The surface this nanobody covers is a helical patch, with a neighbouring loop and strand, on the antibiotic biosynthesis monooxygenase from Pseudoduganella. Every structure and binding effect described here is computed, not measured.

Target sequence: MSTLINVASFHARPGQSAALGSALLSLVPQSRAEPGNVQYDICQAIDAPDTWLVFEQWRSRGDFDFHMSTPYVTQFLAAVPDLCDGEPDLRSYTLRSRDTGEQTRPI

Starting nanobody: QVQLQESGGGLVQAGGSLRLSCAASGSLLSFNLLGWYRQAPGKQRELVAVINPVRANYADSVKGRFTISRDNAKNTVYLQMDSLRPEDTAVYYCNALEYGGSFRQYWGQGTQVTVSS

This is the structural model for those sequences.
Amino acid sequence: MSTLINVASFHARPGQSAALGSALLSLVPQSRAEPGNVQYDICQAIDAPDTWLVFEQWRSRGDFDFHMSTPYVTQFLAAVPDLCDGEPDLRSYTLRSRDTGEQTRPI
Amino acid sequence: QVQLQESGGGLVQAGGSLRLSCAASGSLLSFNLLGWYRQAPGKQRELVAVINPVRANYADSVKGRFTISRDNAKNTVYLQMDSLRPEDTAVYYCNALEYGGSFRQYWGQGTQVTVSS
């Protein structure tokens, strides 16, 4: 099974960008502690600070489904209508490039 | 587009049981995560239970007392609540989430559960 890459995109309601960012950042420690998590990063758009992105990598779809059923994710999802303008977007990808084991650290 | 309707709430004495139902206007198979949340007066809405293809999961406060289940033939999600306590008093909301592609979340209107001491 190839790994699963998810890119989730959230657009904050006016005045809610800081609150959305804090809520997203609060997911990071627990999400990264999940056995199935390979990567979990929160990004903010440089030229559109109300737009936030979650970059996720999971060993499998089942590991992502586990993640989505956790208390911290489900509590965050309950808050989304108050924090976000419109529905978030989730796009899933297969990772087609692979580390060869030669690159150990970014600069 | 999808409508969720809760039923089965009411007044019950502490130690009693209730079974909540959430009827969906369409197939439950179109949803990746189904759940129950509750909101007491002056508090934030909180998770009670969720179910997806890999597991059911519960808030710590209800583990061992509440059970979530689904009946795909009836397009209904259930919450069996046993050993009810006064702190379980809240409006209970059904939730359905689609997260493959479009991220779509649907909420029911809520059903009141009141547990008297």

Numbering runs sequentially along each chain, not by an antibody scheme, and residues are the binder's unless marked as the target's. Each step edits the current lead, initially the starting nanobody.

Q: Can you tell me whether predicted binding gets worse or better with Y99->N?

A: Worse, most likely. In the CDR3 loop, Y99 rests against target F64 and M68 and hydrogen-bonds to target D65. Asparagine only grazes target R61. Although N32 picks up a bond to target D65, that apparently cannot replace an aromatic ring covering nonpolar side chains.

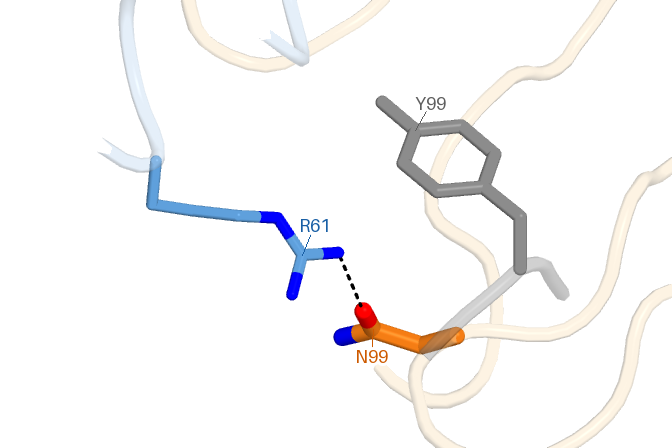
Y99->N near target R61, with the old binder laid onto the new pose, the old side chain gray, the new one orange and the target blue. These views use one predicted model apiece and draw its polar contacts as dashes; the description keeps to bonds found in a majority of the models.

Q: Is F103->I worth synthesizing if my goal is tighter binding?

A: Probably not; predicted binding looks unchanged. F103, in CDR3, lies against target L77 and P88. Isoleucine contacts target P88 and L90 and forms a backbone hydrogen bond with that proline, while L97 takes over target L77. Framework residues Y37 and L47 lose some helix contacts, which may cancel the gains.

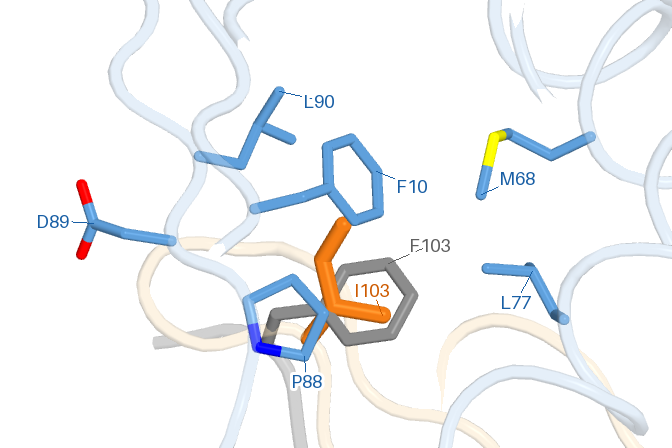
F103->I among target F10, M68, L77, P88 and L90.

Q: Is L33->E + Y99->S + F103->L predicted to strengthen or weaken binding?

A: Predicted to weaken it. Position 33, in CDR1, shifts from target S69 to M68, and leucine at 103 makes the same contacts isoleucine did. Serine at 99 keeps none of tyrosine's, though N32 again bonds to target D65. The missing ring is a plausible cause, but the other edits may contribute.

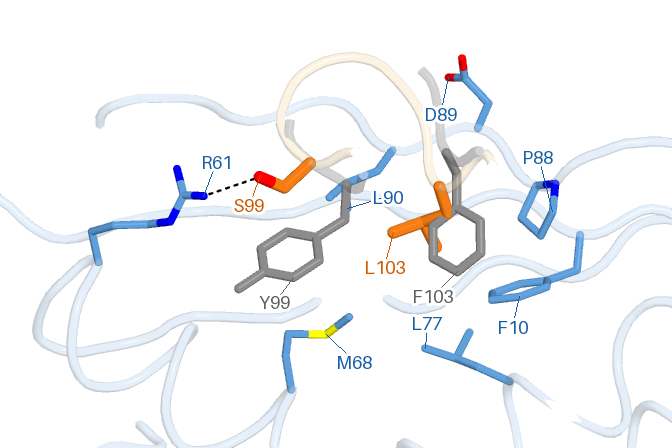
F103->L and Y99->S with target R61, M68, L77, P88 and L90.

Q: Does modelled binding get worse or better with R55->G?

A: Most likely neither. R55, in CDR2, leans on target F66 and hydrogen-bonds to target S69. Glycine gives up both, suggesting that these contacts add little overall, perhaps because holding a flexible arginine still has its own cost. The current lead keeps R55.

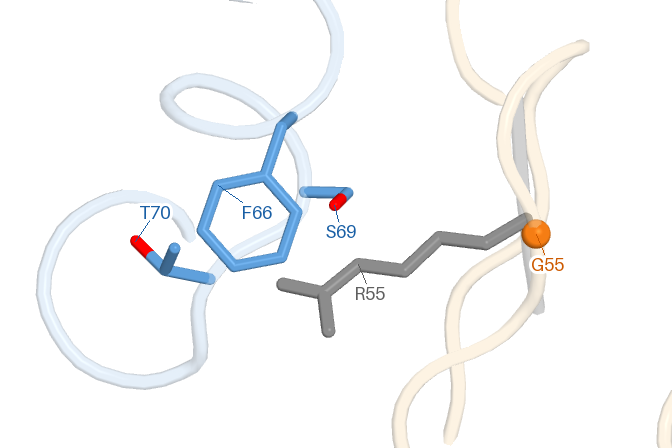
R55->G beside target F66, S69 and T70.

Q: Would F103->K be worth making for tighter binding?

A: No, it is predicted to bind far worse. The variant settles into no reliable pose, so its contacts cannot be described. Phenylalanine covers the nonpolar target residues L77 and P88, where burying a charged amine would probably be costly.

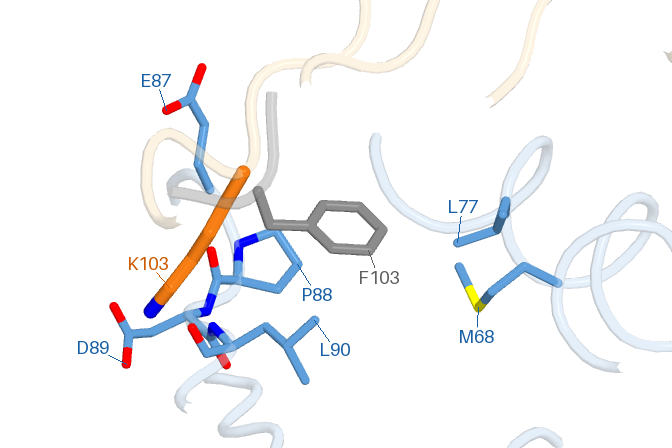
F103->K, laid onto the earlier design's pose, near target L77, E87, P88 and L90.

Q: Is F103->M expected to strengthen or weaken binding?

A: Neither; predicted binding stays about the same. Flexible, nonpolar methionine trades target L77 for L90, stays against target P88 and adds a backbone bond to it. Meanwhile L47 loses its backbone bond to target Q75 and W107 leaves target A78, so framework losses may again offset the gain.

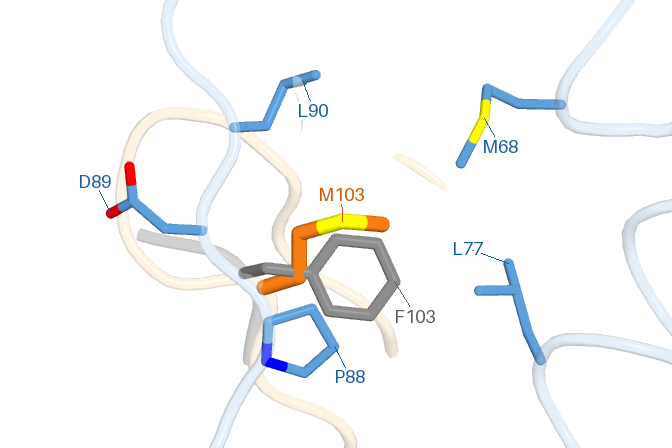
F103->M among target M68, L77, P88 and L90.

Q: Can you tell me whether N52->L + N57->T + G101->D makes predicted binding worse or better?

A: Worse, most likely. In CDR2, N52 and N57 hydrogen-bond to the backbone of target D65 and S69, respectively; their replacements simply touch target S69 and P71. In CDR3, aspartate loses glycine's backbone bond to target L90. V54 also leaves target D65. The lost hydrogen bonds may matter, but no single edit can be blamed.

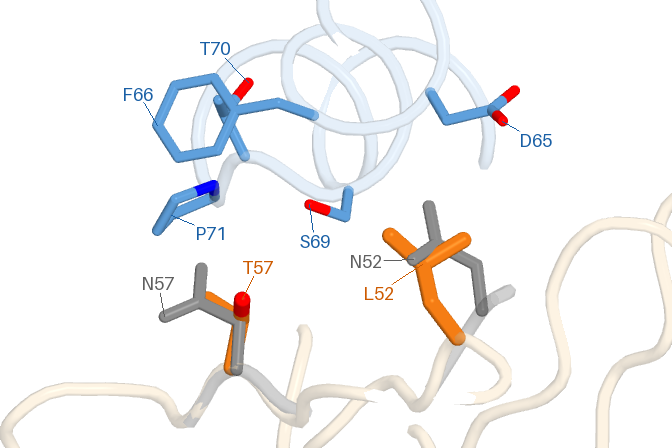
N52->L and N57->T along target D65, F66, S69 and P71.

Q: Is G101->T worth synthesizing if I want tighter binding?

A: Yes, likely worth it: predicted binding improves, and this becomes the current lead. The contacts do not explain why, since glycine's backbone bond to target L90 disappears and threonine makes no lasting contact. One possibility is that a branched residue restrains the flexible CDR3 loop.

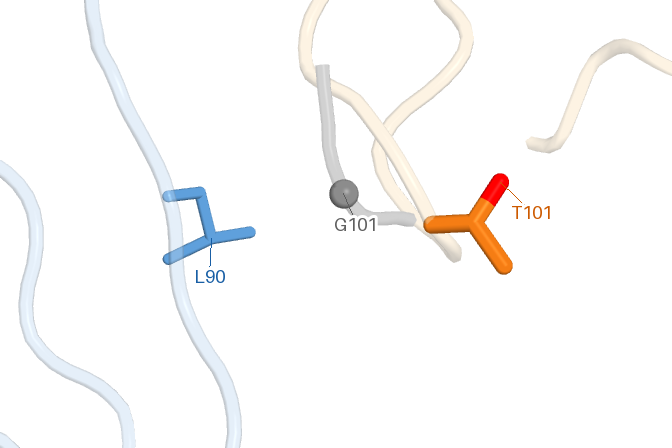
G101->T beside target L90.

Q: Is N52->L + V54->H + F103->V predicted to strengthen or weaken binding?

A: Predicted to weaken it greatly. Leucine replaces a hydrogen bond to the target backbone with packing against target D65 and S69. Histidine loses V54's hold on target D65 and F66. Valine at 103 gains the backbone bond to target P88 but reaches neither target L77 nor L90. New contacts from N57, L97 and T101 come with losses at V50, R55 and Y99. Thinner packing in both loops may be responsible.

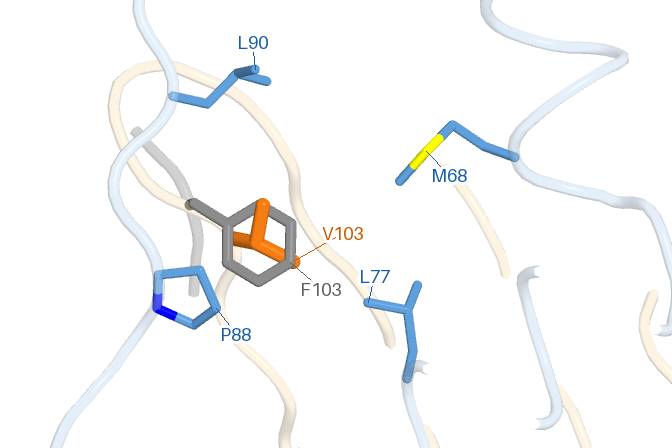
F103->V among target M68, L77, P88 and L90.

Q: With T101 in place, does predicted binding get worse or better with F103->I?

A: Better, most likely, and the edit joins the current lead. Phenylalanine here touches target L77, P88 and L90, whereas isoleucine sits against target P88 and bonds to its backbone. Around it, L97 meets target L77, T101 forms a backbone bond with target L90, and S102 hydrogen-bonds to target E87. This closer pairing of the chains seems to outweigh helix contacts lost by Y37, V50 and N52. The same edit was neutral with G101, so its benefit appears to depend on that neighbour.

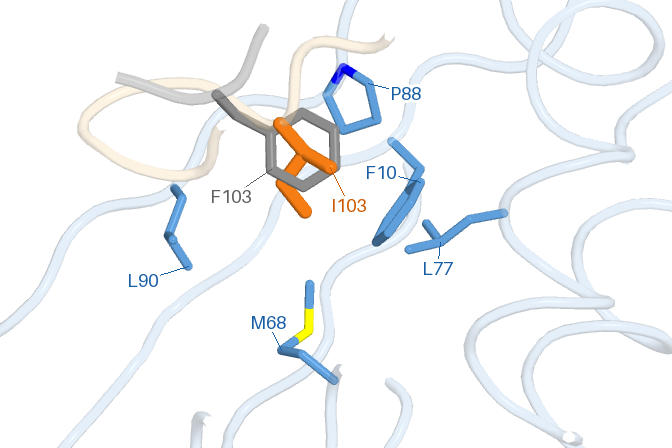
F103->I in the T101 background, with target F10, M68, L77, P88 and L90.

Q: Is V54->K + S102->T + R104->K worth making for tighter binding?

A: Yes, binding is predicted to improve, and all three edits are carried forward. Position 54 has no stable contact before or after. Threonine at 102 preserves the hydrogen bond to target E87, while lysine at 104 still lies against that glutamate but loses arginine's salt bridge. N57 gains contact with target P71. These changes do not clearly explain the improvement or single out an edit.

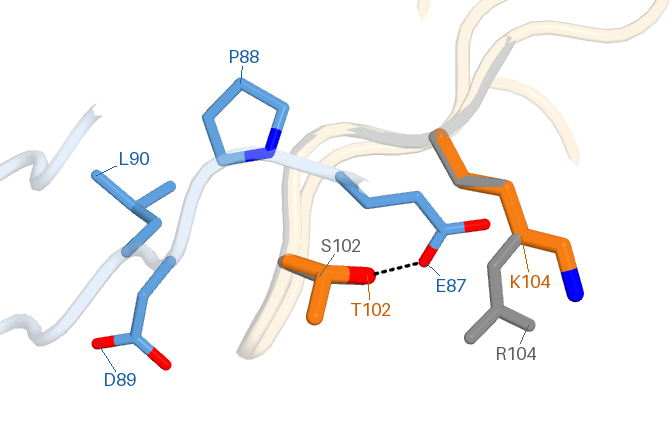
S102->T and R104->K beside target E87, P88, D89 and L90.

Q: Should I expect L33->Y + Y58->W + G100->P to strengthen or weaken binding?

A: It is predicted to weaken it sharply. Tyrosine at 33 keeps target S69 and adds target M68 and a bond to the backbone of target D65. Tryptophan at 58, in CDR2, loses a faint contact with target P71, and proline at 100 presses closer to target L90. Y99 and I103 gain contacts, but V50, N57 and T102 lose theirs with target T74, P71 and E87, respectively. Extra bulk or a stiffened loop may disturb the overall fit.

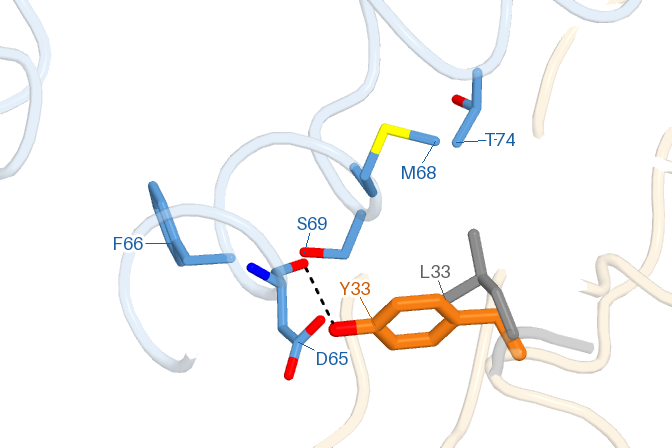
L33->Y among target D65, F66, M68, S69 and T74.

Q: Can you tell me whether computed binding gets worse or better with K54->A + T101->G + I103->F?

A: Far worse, most likely. Alanine settles against target D65 and F66, and several helix contacts return while others go. Restoring glycine and phenylalanine removes the backbone bonds to target L90 and P88, although the ring contacts target L77, P88 and D89. T102 also lets go of target E87. Undoing two earlier gains probably explains the drop, though alanine's share is unknown.

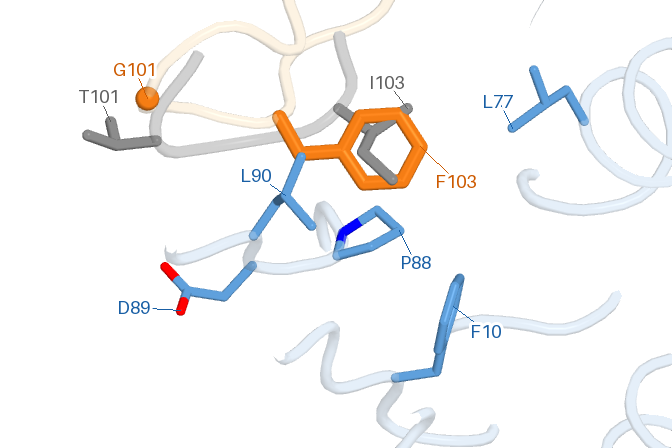
I103->F and T101->G with target L77, P88, D89 and L90.

Q: On the current lead, is Y99->N worth synthesizing for tighter binding?

A: No, it is predicted to bind worse. Asparagine now touches target L90, but tyrosine's contacts with target F64, M68 and D65 are gone. The remodelled CDR3 apparently still needs the ring's reach.

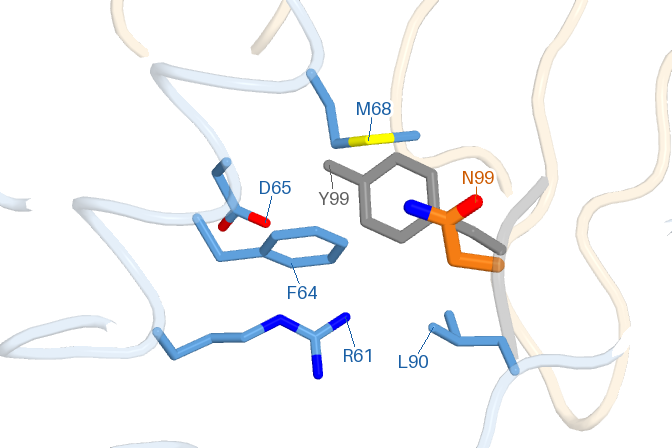
Y99->N among target R61, F64, D65, M68 and L90.

Q: Is Y99->D predicted to strengthen or weaken binding?

A: Predicted to weaken it greatly. Aspartate forms a salt bridge with target R61 but gives up all of tyrosine's contacts, and N57, L97 and T102 each lose an interaction too. A negative charge near target D65 and a nonpolar patch may be why it fares worse than asparagine.

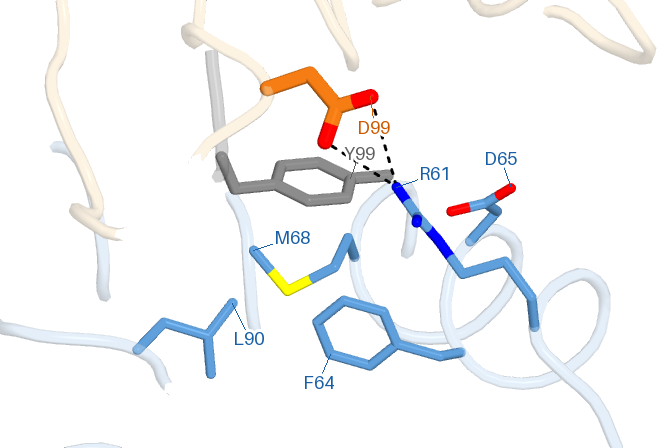
Y99->D among target R61, F64, D65, M68 and L90.

Q: Does predicted binding get worse or better with I103->T?

A: Far worse, most likely. In the current lead, I103 touches both target P88 and L90. Threonine keeps the proline contact and backbone bond but loses the leucine, and N57 slips off target P71. Since threonine is smaller and more polar, this suggests that the backbone bond needs nonpolar bulk beside it.

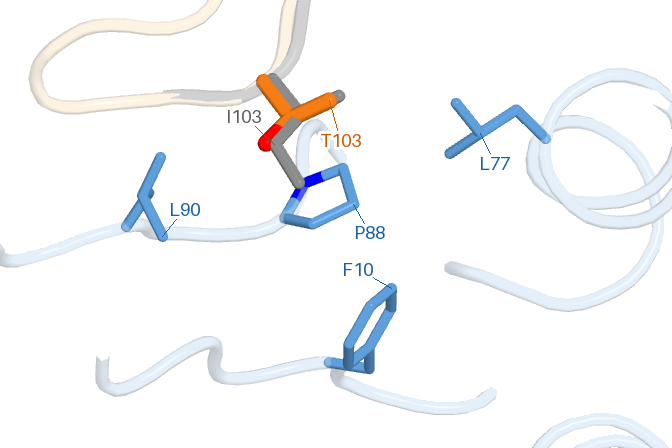
I103->T among target F10, L77, P88 and L90.

The best design overall carries V54->K + G101->T + S102->T + F103->I + R104->K. It is predicted to bind far better than the start, with a confidently modelled interface.

Final nanobody: QVQLQESGGGLVQAGGSLRLSCAASGSLLSFNLLGWYRQAPGKQRELVAVINPKRANYADSVKGRFTISRDNAKNTVYLQMDSLRPEDTAVYYCNALEYGTTIKQYWGQGTQVTVSS

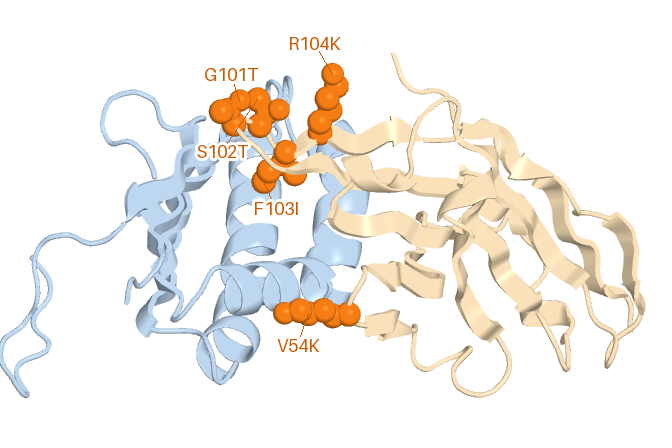
The whole final complex, with the target pale blue, the binder pale orange and side chains that differ from the start as orange spheres.

Against this target, the predictions favor two anchors in CDR3. One is tyrosine at 99, covering target F64 and M68 and bonding to target D65. The other is a sizeable nonpolar residue at 103, best as isoleucine together with threonine at 101, where the loop's backbone pairs with target P88 and L90. A small hydroxyl side chain at 102 suits target E87, while a salt bridge from 104 appears dispensable.

Along the helical patch, the favored design keeps L33 and N57 at target S69, L97 and Q105 at target L77, and Y37, L47, V50 and W107 across target P71 to A78, though none was edited alone. The predictions argue against short polar or acidic residues at 99 and against lysine or threonine at 103. Combinations that put leucine at 52, or larger rings at 33 and 58 with proline at 100, are also disfavored, even when they create new contacts.